Researcher: The surface this nanobody covers is a helical patch on a nodulation protein from Rhizobiaceae, where hydrophobic side chains lie among charged ones, mostly acidic.

The target sequence is: MDEDATAAISRFPDRSRAIRDLMAHNDGFRDMCSDLAVAEAELQKWRTSADPRRDRRIDEYLVLVEELAVEIANTLDAAAVVPFPKR

The starting nanobody is: EVQLVESGGGLVQPGRSLTLSCAASGFSIKFVIMGWYRQAPGKQRELVAAILIGLPDYADSVKGRFTISRDNAKNSIYLQMNSLRPEDTALYYCAAGDLIRGKTYWGQGTQVTVSS

Predicted structure:
Amino acid sequence: MDEDATAAISRFPDRSRAIRDLMAHNDGFRDMCSDLAVAEAELQKWRTSADPRRDRRIDEYLVLVEELAVEIANTLDAAAVVPFPKR
Amino acid sequence: EVQLVESGGGLVQPGRSLTLSCAASGFSIKFVIMGWYRQAPGKQRELVAAILIGLPDYADSVKGRFTISRDNAKNSIYLQMNSLRPEDTALYYCAAGDLIRGKTYWGQGTQVTVSS
Repeated sequence: MDEDATAAISRFPDRSRAIRDLMAHNDGFRDMCSDLAVAEAELQKWRTSADPRRDRRIDEYLVLVEELAVEIANTLDAAAVVPFPKR
Repeated sequence: EVQLVESGGGLVQPGRSLTLSCAASGFSIKFVIMGWYRQAPGKQRELVAAILIGLPDYADSVKGRFTISRDNAKNSIYLQMNSLRPEDTALYYCAAGDLIRGKTYWGQGTQVTVSS
């Protein structure tokens, strides 16, 4: 199982095939999915933190996760218009 | 190589305006906290303004007078400084905080001097 895909598939479960296909052929897309996974993991760690910066960090990671998700969706939409070469 | 290059500093009279610019190279600012810090002689470096995507943060001393903005196409951030006061005199640094990779970068700074 490709752990980099898990966060993106969780957010876009009806596009799981497209996500896996694009990750196989697009290093930039794979990097975005990996970054989303890291950002979501950091967000969860901060939700239980005692650090005084907790609330600011949560706000920052929420904004980051949302923008990464938007970029992933935009990349999937663009790929759907131009089909990948077969074989 | 990562670089942050500040510009736009200078000597201005109280009440006047300046715009600082910071051009980033070697990375995209899109998913990075970008900010302005300042340090006056004999004082600690302090946050002036920061922005992550569309989420700004300002020091209380500059709210309503300073505005941070970003231009992803130019890979740059700006600080519009209005109603400048002598206490705004400082060396102003551009900084980048990458929350995903845990890295921080600093520019060399641009001097702002507010004096009659």

Modeller: Numbering runs sequentially along each chain, without an antibody scheme. The structures and binding effects may be plausible, but all are computed rather than measured.

Researcher: What happens when the binder takes isoleucine 53 to leucine in CDR2, with leucine 99 to alanine and threonine 104 to aspartate in CDR3?

Modeller: That mutant is predicted to impair binding severely. In the parent, Ile53 rests against target Val63 and Glu67, while Leu99 meets target Arg57 and Tyr61 and makes a backbone hydrogen bond to the latter. Thr104 has no lasting contact. The mutant cannot be placed reliably, so lost packing is only a possible cause.

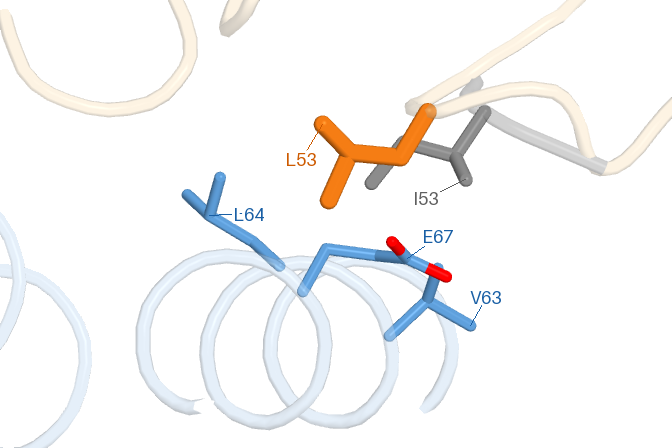
Binder isoleucine 53 to leucine, with the old side chain gray, the new one orange, and target Val63, Leu64 and Glu67 blue. These views use one predicted model apiece and draw its polar contacts as dashes; the description keeps to bonds found in a majority of the models.

Researcher: And phenylalanine 31 to histidine in CDR1, proline 56 to threonine in CDR2, and isoleucine 100 to leucine in CDR3?

Modeller: Together they are predicted to boost binding greatly, and this becomes the parent. Phe31 lies against target Leu64, Glu67, Leu68 and Glu71; His31 keeps Leu64 and hydrogen-bonds to Glu71, which may suit this partly acidic spot. Leu100 retains target Asp35, Val38 and Leu64 and adds Ala39. Pro56 only grazes target Arg56, and Thr56 has no regular partner. Binder Leu52 also gains target Leu64, and binder Leu99 gains target Glu60. No single substitution can take the credit.

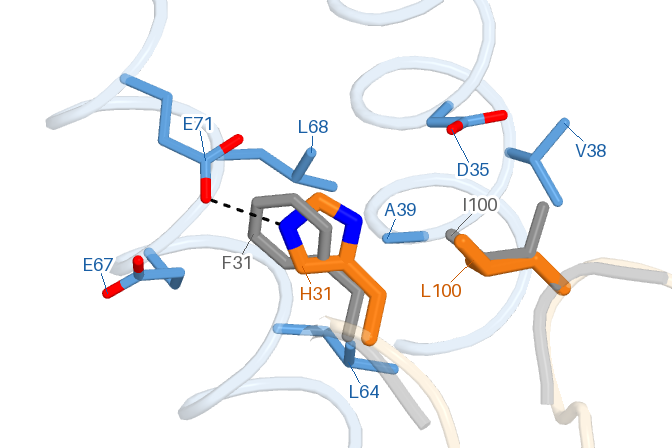
Binder isoleucine 100 to leucine and phenylalanine 31 to histidine, with target Val38, Ala39, Leu64 and Glu71.

Researcher: What about leucine 100 to proline alone?

Modeller: It comes out far behind in the prediction. No dependable bound arrangement emerges. Proline probably cannot cover leucine's site on target Asp35, Val38, Ala39 and Leu64, and its ring restricts the backbone, which could distort CDR3.

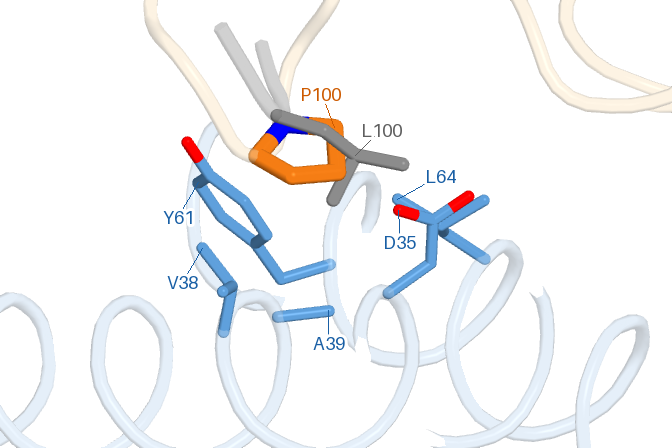
Binder leucine 100 to proline, with target Asp35, Val38, Ala39 and Leu64.

Researcher: How do isoleucine 53 to asparagine, aspartate 57 to glutamate in CDR2, and leucine 100 to valine fare?

Modeller: They are expected to reduce affinity sharply. Asn53 keeps target Glu67 but gives up Val63 and Leu64, and the shorter Val100 loses target Ala39 and Leu64. Glu57 preserves a salt bridge to target Arg56, yet brings its negative charge near target Glu60. Thinner hydrophobic packing and repulsion could both contribute.

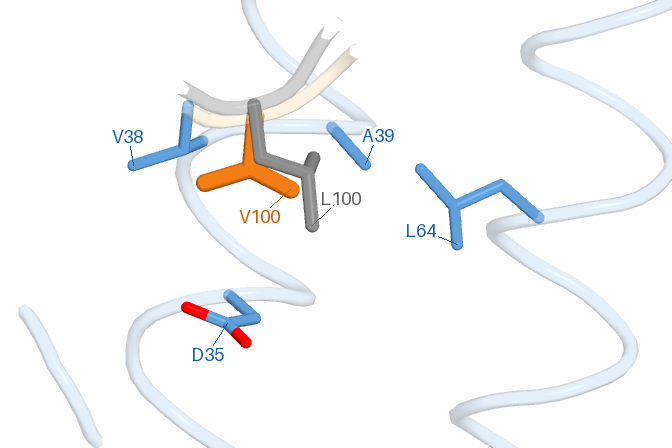
Binder leucine 100 to valine, with target Asp35, Val38, Ala39 and Leu64.

Researcher: What does lysine 30 to histidine do in CDR1?

Modeller: Predicted binding is about unchanged, so the parent stays. The salt bridge from Lys30 to target Glu71 gives way to hydrogen bonds with Glu67 and Glu71, apparently an even exchange.

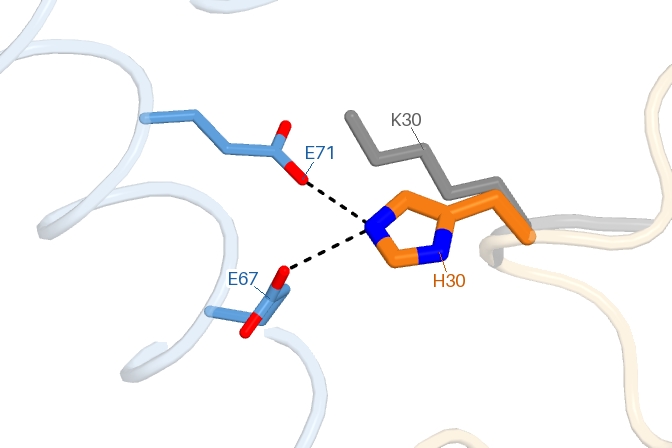
Binder lysine 30 to histidine, with target Glu67 and Glu71.

Researcher: And glycine 97 to glutamate in CDR3?

Modeller: This substitution is predicted to improve binding and is carried forward. Gly97 has no stable contact, whereas Glu97 forms a salt bridge with target Arg57. Binder Leu99 loses its contact with target Glu60 and its backbone hydrogen bond to Tyr61, but the new charge pair seems to outweigh both.

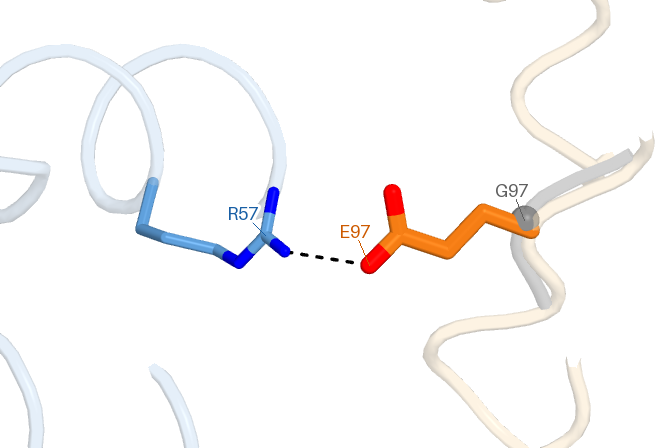
Binder glycine 97 to glutamate, with target Arg57.

Researcher: What comes of histidine 31 to arginine, leucine 52 to tyrosine in CDR2, and leucine 100 to arginine?

Modeller: The mutant is far inferior by the score. All three parent residues touch target Leu64, and larger, more polar replacements may fit poorly around it. That remains an inference, because the mutant has no trustworthy placement.

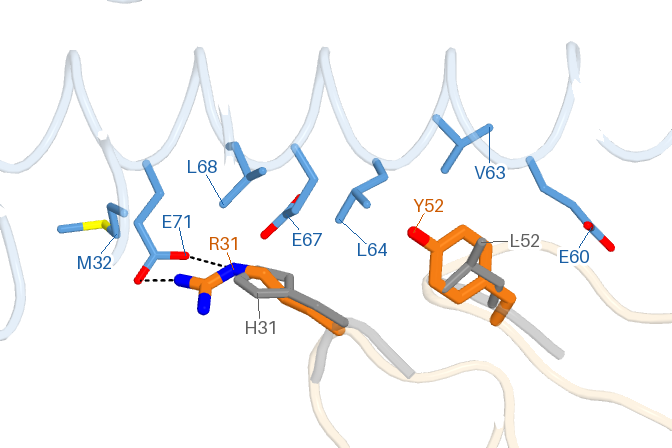
Binder histidine 31 to arginine and leucine 52 to tyrosine, with target Glu60, Val63, Leu64 and Glu71.

Researcher: How about aspartate 57 to tyrosine, leucine 99 to arginine and leucine 100 to valine?

Modeller: They are predicted to diminish binding substantially. Arg99 gains a salt bridge to target Glu60, but loses leucine's contact with Leu64 and puts positive charge beside target Arg57, whose bridge to binder Glu97 disappears. Val100 again misses target Ala39 and Leu64. Tyr57 leans on target Arg56 as aspartate does, so the CDR3 changes look the likelier cause.

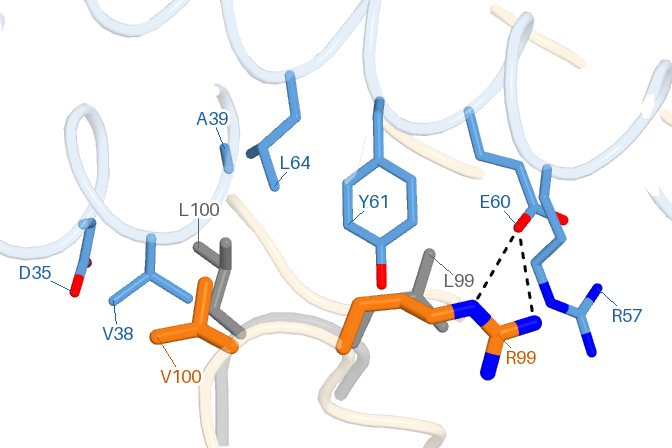
Binder leucine 99 to arginine and leucine 100 to valine, with target Val38, Arg57, Glu60 and Leu64.

Researcher: And histidine 31 to isoleucine, glutamate 97 to serine and leucine 99 to alanine?

Modeller: In the prediction this mutant falls far behind, and the nanobody shifts on the target. Ile31 lacks the hydrogen bond to target Glu71 and sits against Asp35, Val38 and Leu64. Ser97 trades the bridge to target Arg57 for hydrogen bonds to Glu42 and Lys45. Ala99 leaves leucine's site for target Ala41, Glu42 and Lys45. The new contacts apparently do not repay the losses.

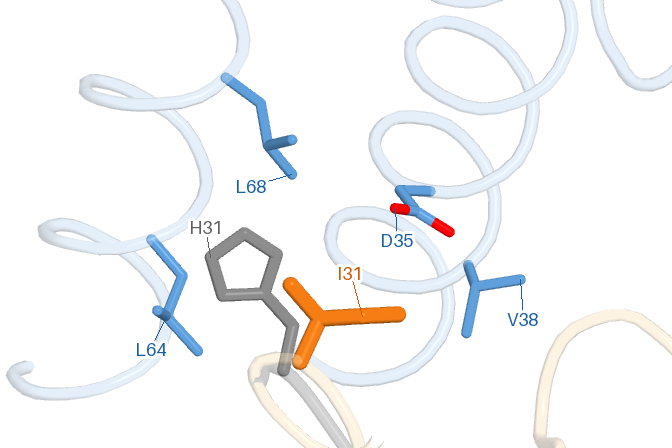
Binder histidine 31 to isoleucine, with the parent laid onto the new pose beside target Asp35, Val38, Leu64 and Leu68.

Researcher: What if histidine 31 to isoleucine and leucine 99 to alanine come with isoleucine 53 to leucine?

Modeller: That combination is expected to reduce affinity greatly. The parent's three residues all meet target Leu64. Isoleucine cannot supply histidine's side-chain hydrogen bond, and alanine removes most of leucine's bulk, but without a credible model of the complex the cause stays open.

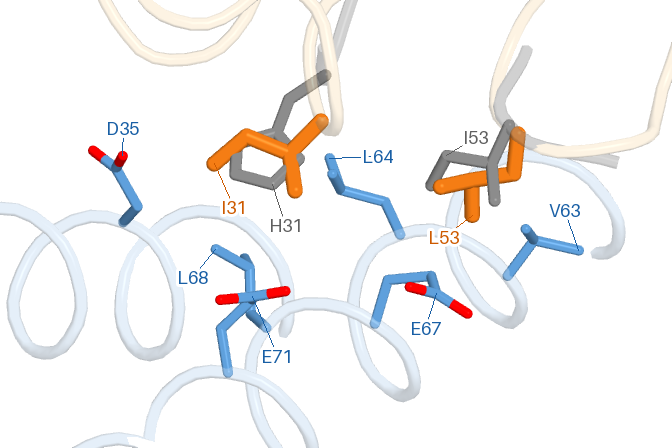
Binder histidine 31 to isoleucine and isoleucine 53 to leucine, with target Val63, Leu64, Glu67 and Glu71.

Researcher: How does lysine 30 to arginine compare?

Modeller: It is about level by the score, and Lys30 stays. Arginine bridges to target Glu67 as well as Glu71. The extra pairing brings no evident gain, perhaps because water competes for these charges.

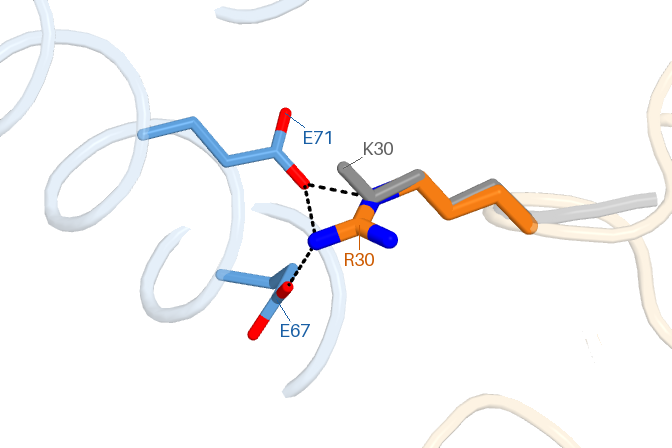
Binder lysine 30 to arginine, with target Glu67 and Glu71.

Researcher: And aspartate 57 to asparagine?

Modeller: Expected affinity is much the same, so the parent is kept. Both side chains rest against target Arg56, which suggests that binder position 57 does not need its negative charge.

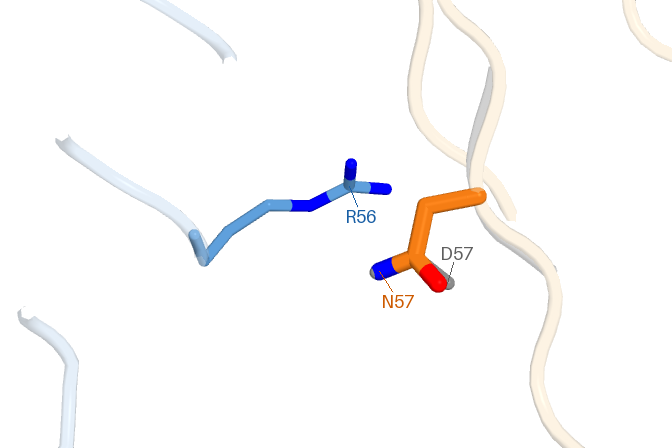
Binder aspartate 57 to asparagine, with target Arg56.

Researcher: What about leucine 52 to valine, aspartate 57 to lysine and leucine 100 to arginine?

Modeller: These are predicted to impair binding heavily. Lys57 forms a salt bridge with target Asp59, and Arg100 with target Asp31 and Asp35. However, Arg100 abandons target Val38, Ala39 and Leu64, Val52 loses target Val63, and binder Arg101 loses its bridge to Asp35. Added charge pairs seem a poor replacement for hydrophobic packing here.

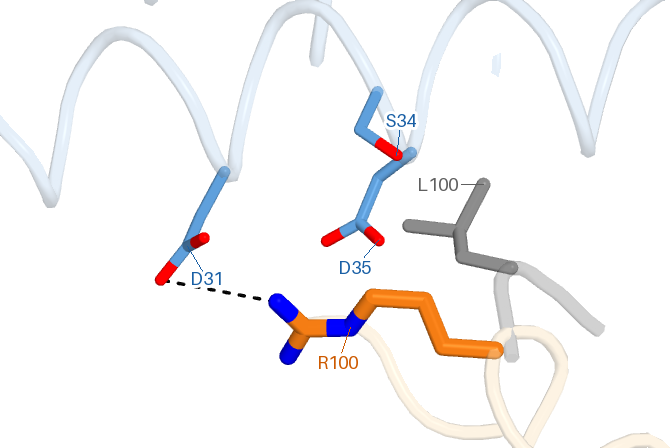
Binder leucine 100 to arginine, with the parent laid onto the new pose beside target Asp31, Ser34 and Asp35.

Researcher: What does leucine 52 to isoleucine do?

Modeller: It comes out roughly even in the prediction and is not adopted. Ile52 keeps target Glu60 and Val63, though both it and binder Leu99 lose touch with target Leu64. A hydrophobic residue of equal size appears tolerable.

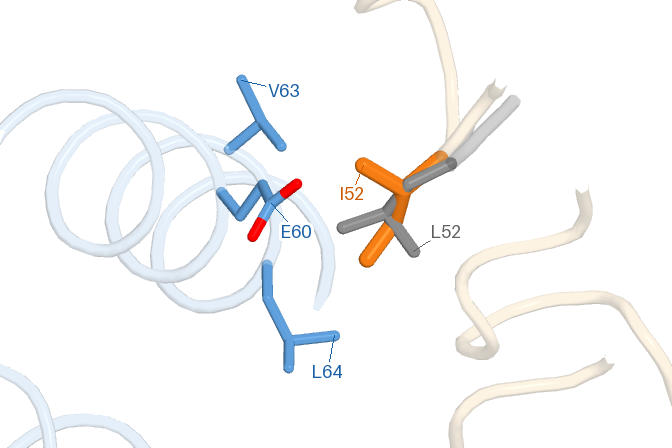
Binder leucine 52 to isoleucine, with target Glu60, Val63 and Leu64.

Researcher: And lysine 103 to threonine in CDR3?

Modeller: Modelled binding hardly moves, and Lys103 remains. Neither residue contacts the target consistently. Binder Leu99 regains its backbone hydrogen bond to target Tyr61, without apparent benefit.

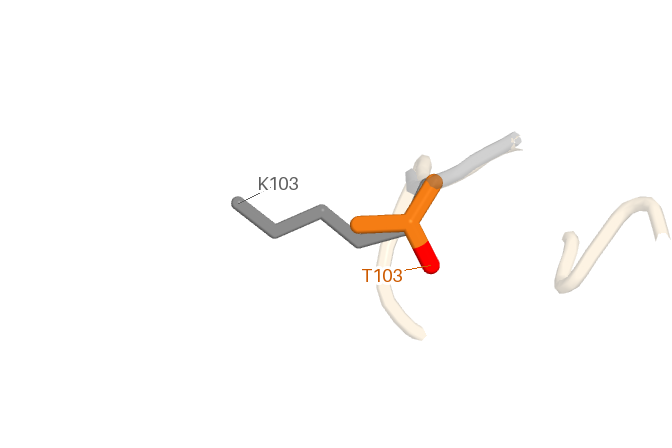
Binder lysine 103 to threonine, with no target residue near enough to draw.

Researcher: How do isoleucine 53 to lysine, leucine 99 to glutamate and leucine 100 to glutamine fare?

Modeller: They are predicted to diminish binding drastically. Between them, the parent's residues cover target Val38, Ala39, Tyr61, Val63 and Leu64. Burying charged or polar groups there is probably costly, although the mutant yields no reliable structure to check.

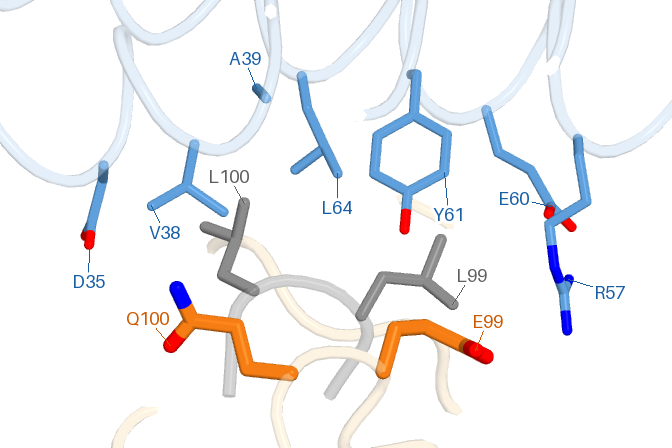
Binder leucine 99 to glutamate and leucine 100 to glutamine, laid onto the parent's pose beside target Val38, Arg57, Tyr61 and Leu64.

Researcher: Which design ranks highest overall?

Modeller: The one carrying phenylalanine 31 to histidine, proline 56 to threonine, glycine 97 to glutamate and isoleucine 100 to leucine. It is far superior to the start by the score, and its interface is predicted with confidence.

Its sequence is: EVQLVESGGGLVQPGRSLTLSCAASGFSIKHVIMGWYRQAPGKQRELVAAILIGLTDYADSVKGRFTISRDNAKNSIYLQMNSLRPEDTALYYCAAEDLLRGKTYWGQGTQVTVSS

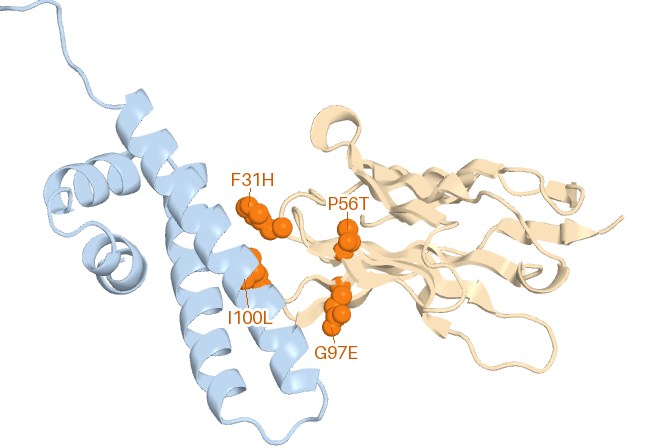
The whole final complex, with the target pale blue, the binder pale orange and side chains that differ from the start as orange spheres.

Researcher: So what does this target want from a binder?

Modeller: The predictions favor hydrophobic coverage around target Leu64. Binder Leu52, Ile53 and Leu55 cover the side toward target Val63, binder Leu99 lies on target Tyr61, and binder Leu100 reaches target Val38 and Ala39. Side chains of leucine's size seem to suit these sites.

Around that core, they favor matched polar partners: binder Glu97 for target Arg57, binder His31 and Lys30 for target Glu71, and binder Arg101 for target Asp35. Only Glu97 shows a gain in isolation. Binder position 30 also accepts histidine or arginine, 52 isoleucine, 57 asparagine and 103 threonine.

They disfavor proline at binder position 100 and, on the evidence of combined substitutions, smaller, polar or charged residues at 53, 99 and 100. They also argue against placing like charges together or giving up core packing for extra salt bridges.